# Designing a minibinder against bacterial dihydrofolate reductase

The target is a bacterial dihydrofolate reductase, the enzyme that reduces dihydrofolate to tetrahydrofolate. Its binding site spans short helices and loops, where nonpolar side chains lie among polar and positively charged ones.

Target sequence: MKNISLIVAVSENMVIGKDNKLAWHLPDDMNYFSNMTKGHSIIMGRKNWESIPKKYRPLPERKNIVVTRNNKFEDKGAIIVNSIEKAVEKARGFDEEEIFIIGGGEIYKLGFAYVDKLYITEIYANIDGNTYFPKWNKENWKEISRISHPKDEKHEFDFDYVIYKKK

Starting binder, a helical chain of 66 residues: MKSAIERLKDFLKEEVQSLLNYFGIDDIDVDKLSFEELLEEFKERNNFDEKYKELKEEVKEEEKRQ

A model of the two together, with the target as the first chain:
């Protein structure tokens, strides 16, 4: 069975980014992202793809599927599709056990209906930003894991790594 | 006891390592990067201009104390 999973770090006020960049610096969560997604296909929007420095894209050890309606868009190492539906179809064709939607905000919104597992880093702070995670109803989801990470000398905020599965 | 410059280099190594981890890059040894190479990698960090300004001020303040 192939899971469509979604991974995101989000603040109390639903911020996921600012000006196409992360809105915080949380080194352990940055490591968590790569640890969870390596070995799996990842689905992202064109703006998210372009936010990755050119020398680091495609993200290694992952098939990078990029969603854009711009049929002229080409970039080395990207698997280009023109809809979230095509992205999911493409990823399922790779015979992988888990596929990750990694953002940004529009791609989370468009892909949410396909998702059966959420990896959410819940950051306990109100953070200034201008890119948001879409509204979702927690009542339709079961929390299956929660690991707390207190703030420390390298992390300004408390946060939890939370995993939800669809009821 | 580490000088202000050595502490700045250590800080840059930590920040660059975080970025490499985020992107899943595991074939770069930050301990072997020059100061200029570390700065080049560091500018990929969010809000680079603000953070760089903060680091420069810390170095200046430390030098005044010596």
């Amino acid at each position: 069975m192939k899971n469509i999973s979604l991974i995101v770090a989000v603040s109390e006020n639903m911020v996921i980014g600012k000006d196409n960049k992360l809105a915080w610096h949380l080194p352990d969560d940055m490591n968590y992202f790569s640890n969870m997604t390596k070995g799996h296909s990842i689905i992202m929007g064109r703006k998210n793809w372009e936010s990755i420095p050119k020398k680091y894209r495609p993200l290694p050890e992952r098939k990078n599927i990029v969603v854009t309606r711009n049929n002229k868009f080409e970039d080395k190492g990207a698997i280009i599709v023109n809809s979230i539906e095509k992205a999911v179809e493409k990823a399922r064709g790779f015979d992988e056990e888990e596929i990750f939607i990694i953002g940004g905000g529009e791609i989370y919104k468009l892909g949410f209906a396909y998702v059966d597992k959420l990896y959410i880093t819940e950051i306990y702070a109100n953070i200034d930003g201008n890119t948001y995670f879409p509204k979702w109803n927690k009542e339709n989801w079961k929390e299956i894991s929660r690991i707390s990470h207190p703030k420390d000398e390298k992390h300004e905020f408390d946060f939890d790594y939370v995993i939800y599965k669809k009821k | 006891m580490k000088s202000a410059i050595e502490r700045l280099k250590d800080f840059l190594k930590e920040e660059v390592q975080s970025l490499l981890n985020y992107f899943g890059i595991d074939d770069i040894d930050v301990d072997k990067l020059s100061f200029e190479e570390l700065l080049e990698e560091f500018k990929e960090r969010n809000n680079f201009d603000e953070k760089y300004k903060e680091l420069k001020e810390e170095v200046k303040e430390e030098e005044k104390r010596q």

The binder's first helix meets the target's His25, Met30, Phe33 and Leu59, while the following loop and second helix approach Lys55 and Tyr56. Every structure and outcome here is computed, and none is measured. Each variant is built on and compared with the reference, the best design up to that point.

## Leucine 19 to alanine, phenylalanine 23 to asparagine, isoleucine 25 to methionine

This variant is predicted to bind far more weakly than the reference. In the starting binder, Leu19 grazes the target's Met30, Phe23 rests against Ile52, Pro53, Tyr56 and Leu59, and Ile25 lies on Tyr56 and Pro60. The variant has no reliable bound structure. Lost nonpolar packing is a plausible cause, but no single edit can be blamed.

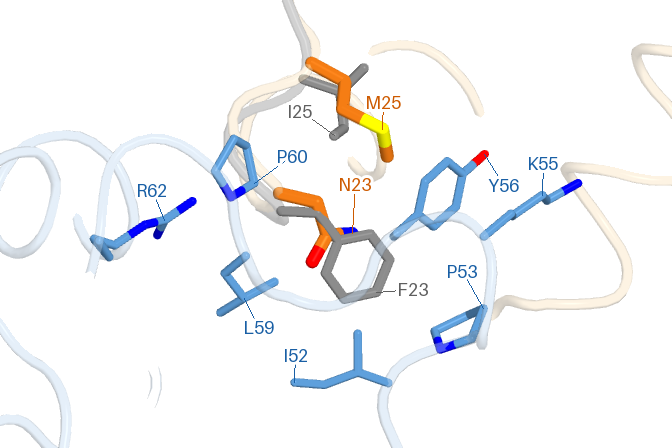
Phenylalanine 23 to asparagine and isoleucine 25 to methionine, laid onto the earlier pose near the target's Ile52, Tyr56, Leu59 and Pro60, with old side chains gray, new ones orange and target residues blue. These views use one predicted model apiece and draw its polar contacts as dashes; the text goes by what most predictions agree on, which may be fewer bonds.

## Isoleucine 25 to serine

The binder is changed by isoleucine 25 to serine, and a large impairment of binding is predicted. No convincing complex emerges. Serine is small and polar, so it probably cannot replace this loop residue's hydrophobic contact with the target's Tyr56 and Pro60.

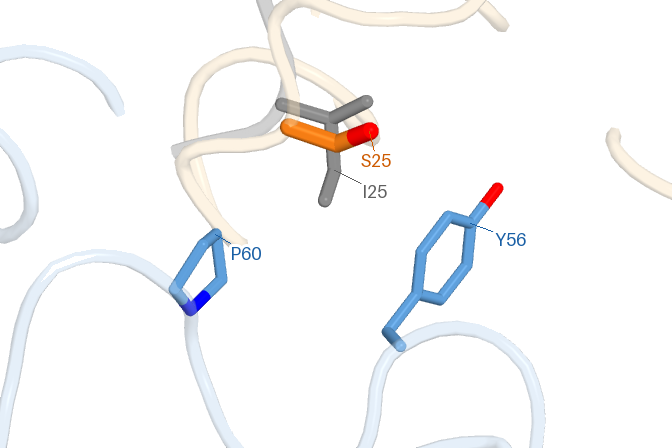
Isoleucine 25 to serine, with the target's Tyr56 and Pro60.

## Arginine 45 to leucine

When arginine 45 to leucine is introduced, the modelled complex is tighter. Arg45, in the second helix, lies against the target's His25 and hydrogen-bonds to it. Leu45 settles on Tyr56 instead, whose ring likely suits a nonpolar partner.

Other contacts shift too. The binder's Ile28 reaches Tyr56, Leu19 meets Met30, and Asn47 bonds to the backbone of Ser51. Meanwhile Glu15 loosens from His25, Phe23 from Tyr56, and Asn46 stops packing on Lys21. This variant becomes the reference.

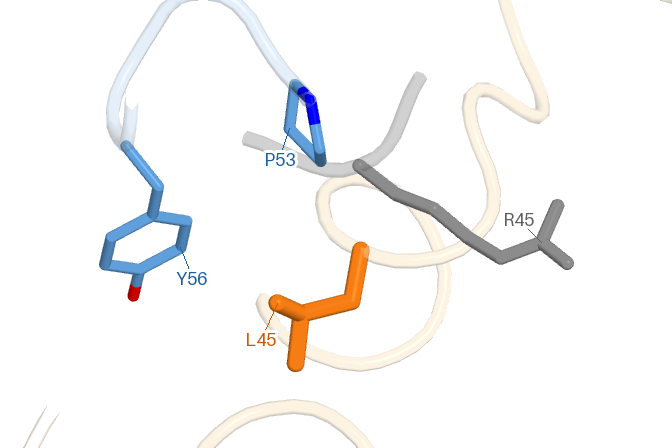
Arginine 45 to leucine beside the target's Pro53 and Tyr56, with the old binder laid onto the new pose.

## Tyrosine 22 to serine

Under tyrosine 22 to serine, the interface is expected to become much weaker. From the first helix, the binder's Tyr22 covers the target's Leu22, Met30 and Phe33. With serine, the binder finds no dependable placement, presumably because so short a side chain leaves this hydrophobic patch uncovered.

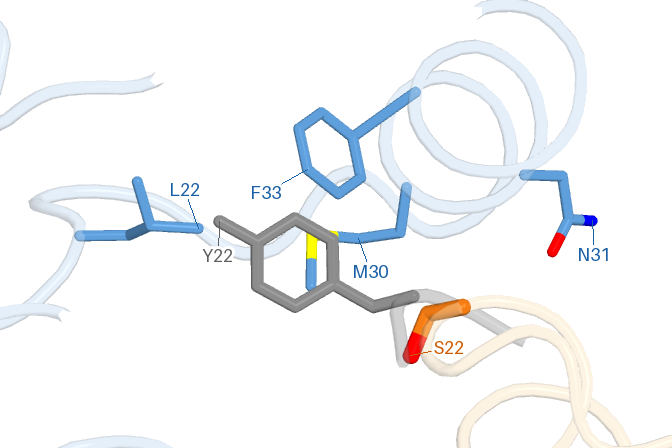
Tyrosine 22 to serine, with the target's Leu22, Met30, Asn31 and Phe33.

## Glutamate 15 to arginine

Introducing glutamate 15 to arginine raises the predicted affinity. Glu15, in the first helix, only brushes the target's His25, whereas Arg15 lies against it and forms a hydrogen bond. The binder's neighbouring Glu14 also gains packing and a hydrogen bond with His25. Arginine may help both through its reach and by replacing a like charge beside Glu14 with an opposite one. The edit is carried forward.

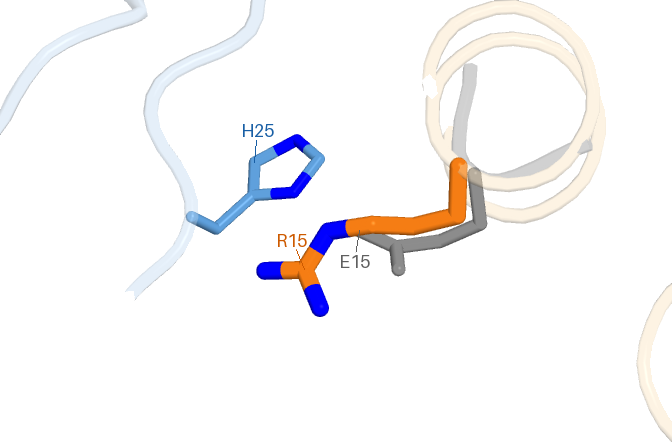
Glutamate 15 to arginine, with the target's His25.

## Serine 18 to arginine

The serine 18 to arginine variant is predicted to show much weaker binding than the reference. Ser18, in the first helix, sits against the target's Met30. Arg18 keeps that contact, adds Pro27 and bonds to the backbone of His25. However, the binder's Glu14 loses its hold on His25, and Arg15 loses its hydrogen bond there. The larger side chain seems to gain contacts at its neighbours' expense.

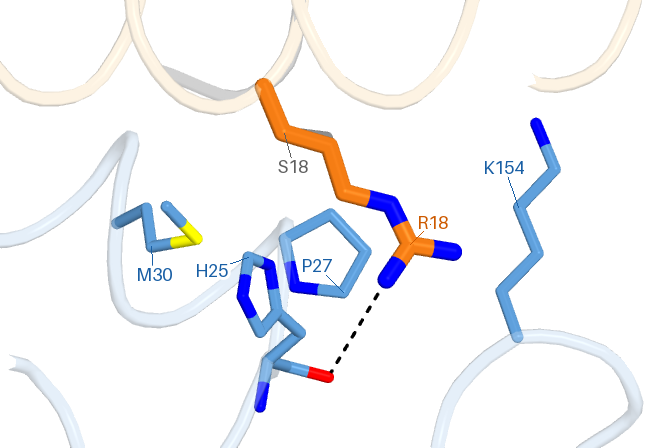
Serine 18 to arginine, with the target's His25, Pro27, Met30 and Lys154.

## Tyrosine 22 to arginine

With tyrosine 22 changed to arginine, no net effect on binding is predicted. Arg22 covers the same target residues, Leu22, Met30 and Phe33, although the binder's Glu44 slips off Lys55. Arginine's hydrocarbon stem can apparently stand in for the ring. Together with the serine result, this suggests that reach matters more here than aromaticity. The reference is unchanged.

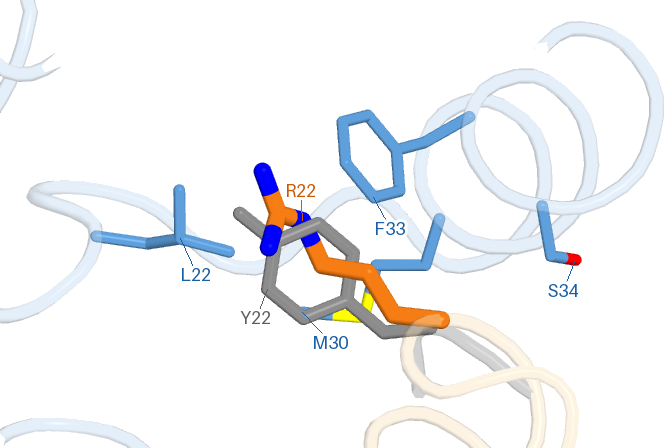
Tyrosine 22 to arginine, with the target's Leu22, Met30, Phe33 and Ser34.

## Phenylalanine 23 to leucine

When phenylalanine 23 to leucine is introduced, the computed complex is about as tight as before. Leu23, at the end of the first helix, gives up the target's Ile52 and Pro53, keeps Leu59 and picks up Tyr56. The backbone hydrogen bond to Arg62 persists. One hydrophobic fit appears to substitute for another, and the reference retains phenylalanine.

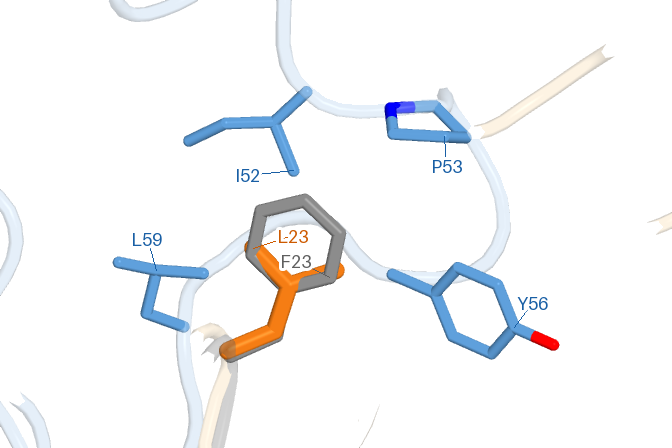
Phenylalanine 23 to leucine, with the target's Ile52, Pro53, Tyr56 and Leu59.

## Isoleucine 28 to valine

Under isoleucine 28 to valine, the interface is predicted to become neither stronger nor weaker. Ile28, in the loop, leans on the target's Tyr56, which the shorter valine hardly reaches. This contact is probably peripheral. The edit is not kept.

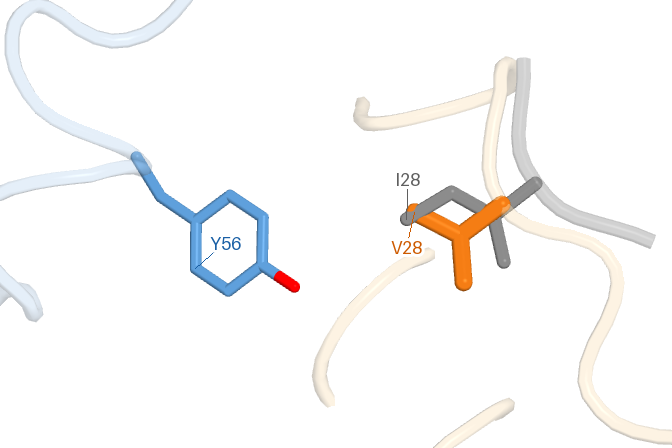
Isoleucine 28 to valine, with the target's Tyr56.

## Phenylalanine 23 to alanine

Introducing phenylalanine 23 to alanine sharply lowers the predicted affinity. Ala23 touches the target's Tyr56 and keeps the backbone bond to Arg62, but loses Ile52, Pro53 and Leu59. The binder's Leu19 moves from Met30 to Pro53 and Tyr56, Ser18 leaves Met30, and Tyr22 leaves the target's Leu22. A new bond from Asn21 to the backbone of Pro27 does not compensate. A methyl group seems too small to hold the helix in place.

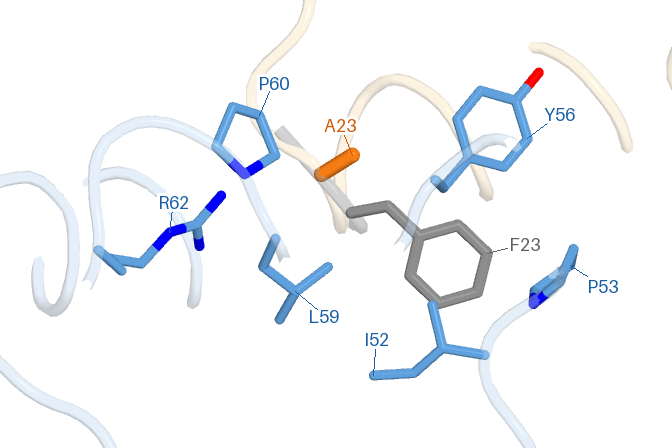
Phenylalanine 23 to alanine, with the target's Ile52, Pro53, Tyr56, Leu59, Pro60 and Arg62.

## Phenylalanine 23 to tyrosine

The phenylalanine 23 to tyrosine variant is expected to bind on par with the reference. Tyr23 preserves the packing against the target's Ile52, Pro53 and Leu59 and the backbone bond to Arg62. Its hydroxyl finds no new partner, so the ring likely does the work. Phenylalanine stays in the reference.

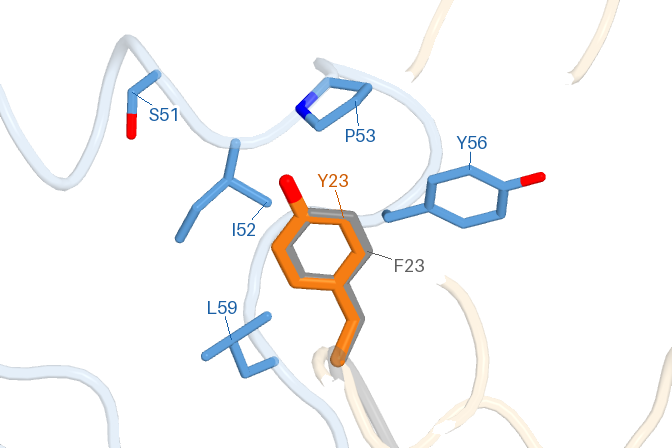
Phenylalanine 23 to tyrosine, with the target's Ser51, Ile52, Pro53, Tyr56 and Leu59.

## Serine 18 to valine

The binder is changed by serine 18 to valine, and the expected result is impaired binding. Val18 touches the target's His25 and Pro27 as well as Met30, but the binder's Glu14 no longer rests on His25. The predicted penalty is smaller than with arginine, consistent with milder crowding.

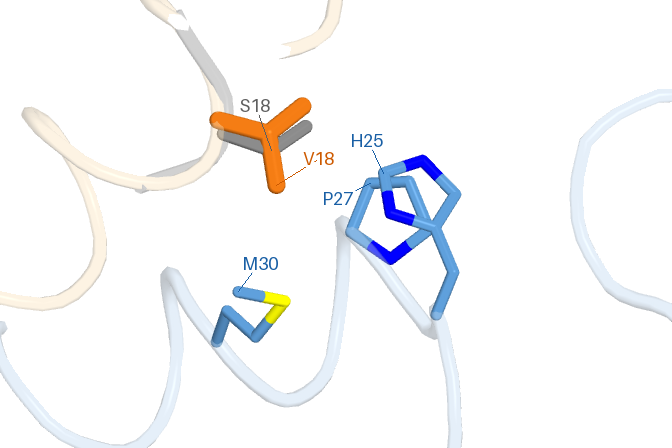
Serine 18 to valine, with the target's His25, Pro27 and Met30.

## Asparagine 47 to methionine

When asparagine 47 to methionine is introduced, the modelled complex is essentially no different in strength. Asn47, in the loop after the second helix, bonds to the backbone of the target's Ser51. Met47 makes no lasting contact, and the binder's Glu44 comes off Lys55. Both interactions appear dispensable, and the reference stands.

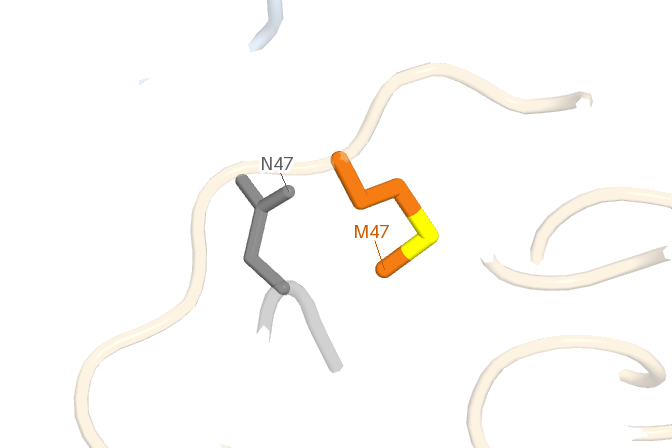
Asparagine 47 to methionine, with the old binder laid onto the new pose and no target residue near enough to draw.

## Serine 18 to phenylalanine

Under serine 18 to phenylalanine, the interface is predicted to become far weaker. Where serine fits against the target's Met30, phenylalanine yields no credible bound arrangement. Charged, branched and aromatic replacements all fare worse than serine, which points to limited space as the common cause.

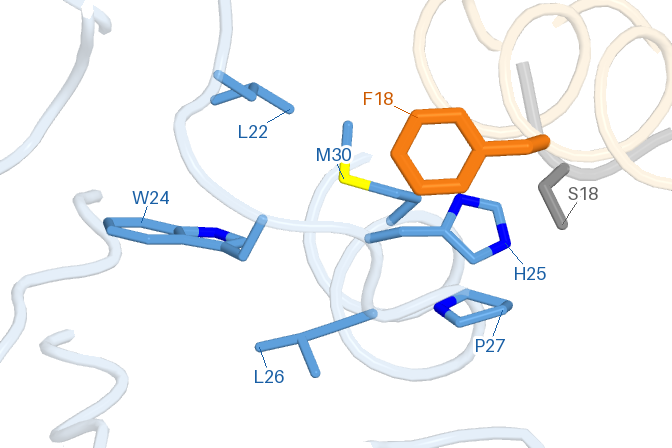
Serine 18 to phenylalanine, with the target's Leu22, Trp24, His25, Leu26, Pro27 and Met30.

## Tyrosine 22 to arginine, phenylalanine 23 to leucine, asparagine 46 to glycine

Introducing these edits together raises the predicted affinity. The binder's Arg22 still covers the target's Leu22, Met30 and Phe33. Leu23 trades Ile52 and Pro53 for Tyr56 while holding Leu59 and Arg62. Gly46, just past the second helix, keeps the backbone hydrogen bond to the target's Lys21.

Elsewhere, the binder's Lys43 gains a backbone bond to Lys21, Asn47 packs against that lysine, and Glu41 packs against Tyr56. Ser18 and Leu19 leave Met30, and Asn21 stops packing on Asn31.

Glycine's flexibility may let the loop settle around Lys21. Yet it is never tried alone, and the other edits, each neutral separately, could cooperate, so the credit belongs to the combination. This variant becomes the reference.

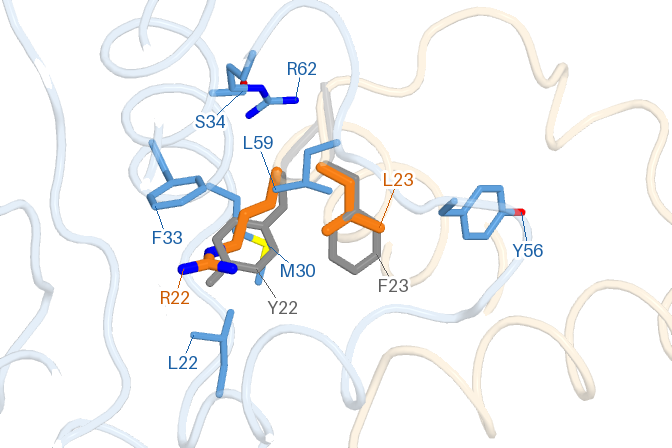
Phenylalanine 23 to leucine and tyrosine 22 to arginine, with the target's Leu22, Met30, Phe33, Tyr56, Leu59 and Arg62.

## Arginine 15 to glutamate

The arginine 15 to glutamate variant is predicted to bind much more weakly than the reference. Arg15 now only packs against the target's His25. Glu15 packs there and adds a hydrogen bond, but the binder's Glu14 loses both its bond and its packing with His25. In both directions of this swap, the favored design has Glu14 engaged, suggesting that arginine helps largely by supporting its neighbour. Arginine stays.

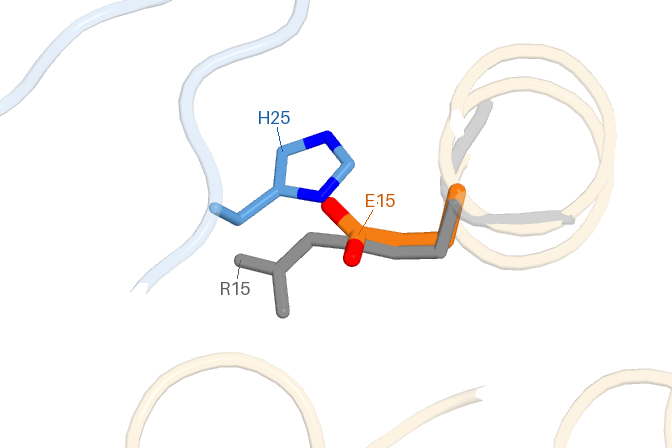
Arginine 15 to glutamate, with the target's His25.

## Aspartate 26 to lysine

With aspartate 26 changed to lysine, no net effect on binding is expected. This loop aspartate forms a salt bridge with the target's Lys38 in the starting design, but has no stable contact in the reference. Lys26 brings a like charge near Lys38, perhaps tolerated because water screens the repulsion. The edit is not kept.

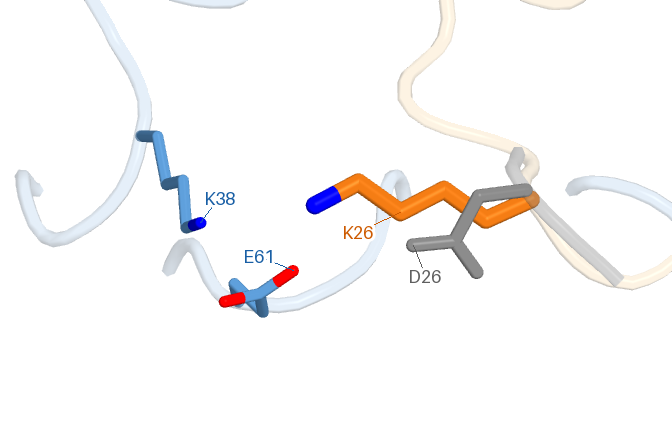
Aspartate 26 to lysine, with the target's Lys38 and Glu61.

## Lysine 53 to arginine

When lysine 53 to arginine is introduced, the predicted complex is about as tight as the reference. This position is in the binder's third helix, and neither side chain makes sustained contact with the target, which likely explains the indifference. Lysine remains.

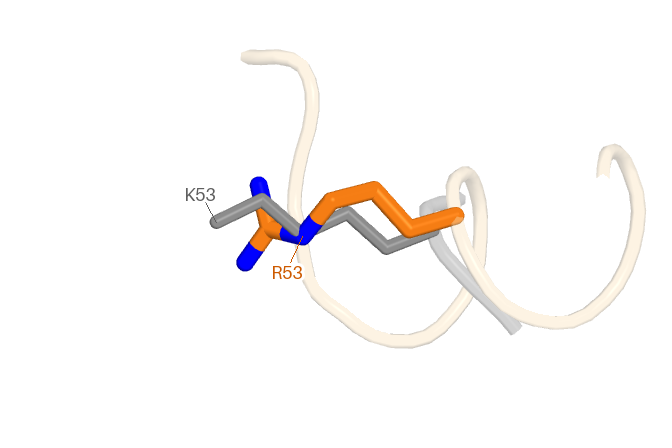
Lysine 53 to arginine, with no target residue near enough to draw.

## The resulting design

The best design carries glutamate 15 to arginine, tyrosine 22 to arginine, phenylalanine 23 to leucine, arginine 45 to leucine and asparagine 46 to glycine. It is predicted to bind far better than the start, with a confidently modelled interface.

Final sequence: MKSAIERLKDFLKERVQSLLNRLGIDDIDVDKLSFEELLEEFKELGNFDEKYKELKEEVKEEEKRQ

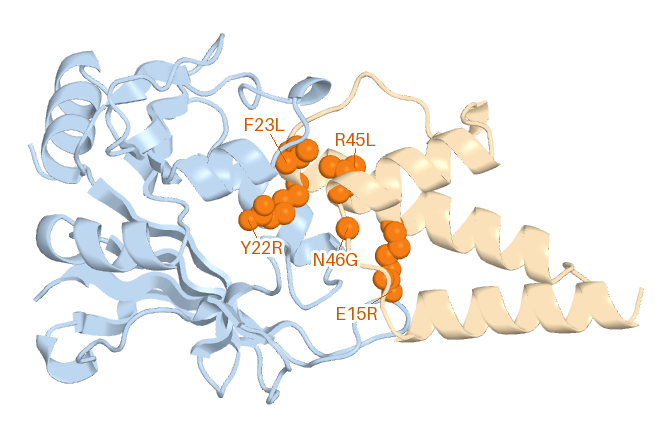
The whole final complex, with the target pale blue, the binder pale orange and side chains that differ from the start as orange spheres.

## What this target wants from a binder

The predictions favor good coverage of the target's nonpolar surface. Binder position 22 needs a long side chain, tyrosine or arginine, over the target's Leu22, Met30 and Phe33. Position 23 needs hydrophobic bulk against Leu59, supplied by leucine, phenylalanine or tyrosine. Around the target's Tyr56, isoleucine is favored over serine at binder position 25, and leucine over arginine at 45.

At the target's His25, the predictions favor the binder's Glu14 paired with Arg15, and a small serine at 18. Glycine at 46, beside the target's Lys21, is supported only in combination with Arg22 and Leu23. Binder positions 26, 28, 47 and 53 tolerate the replacements tried.

The changes to avoid are very small side chains at binder positions 22, 23 and 25, added bulk at 18, and glutamate at 15. The predictions favor a new contact only when its gain outweighs what the neighbouring residues lose.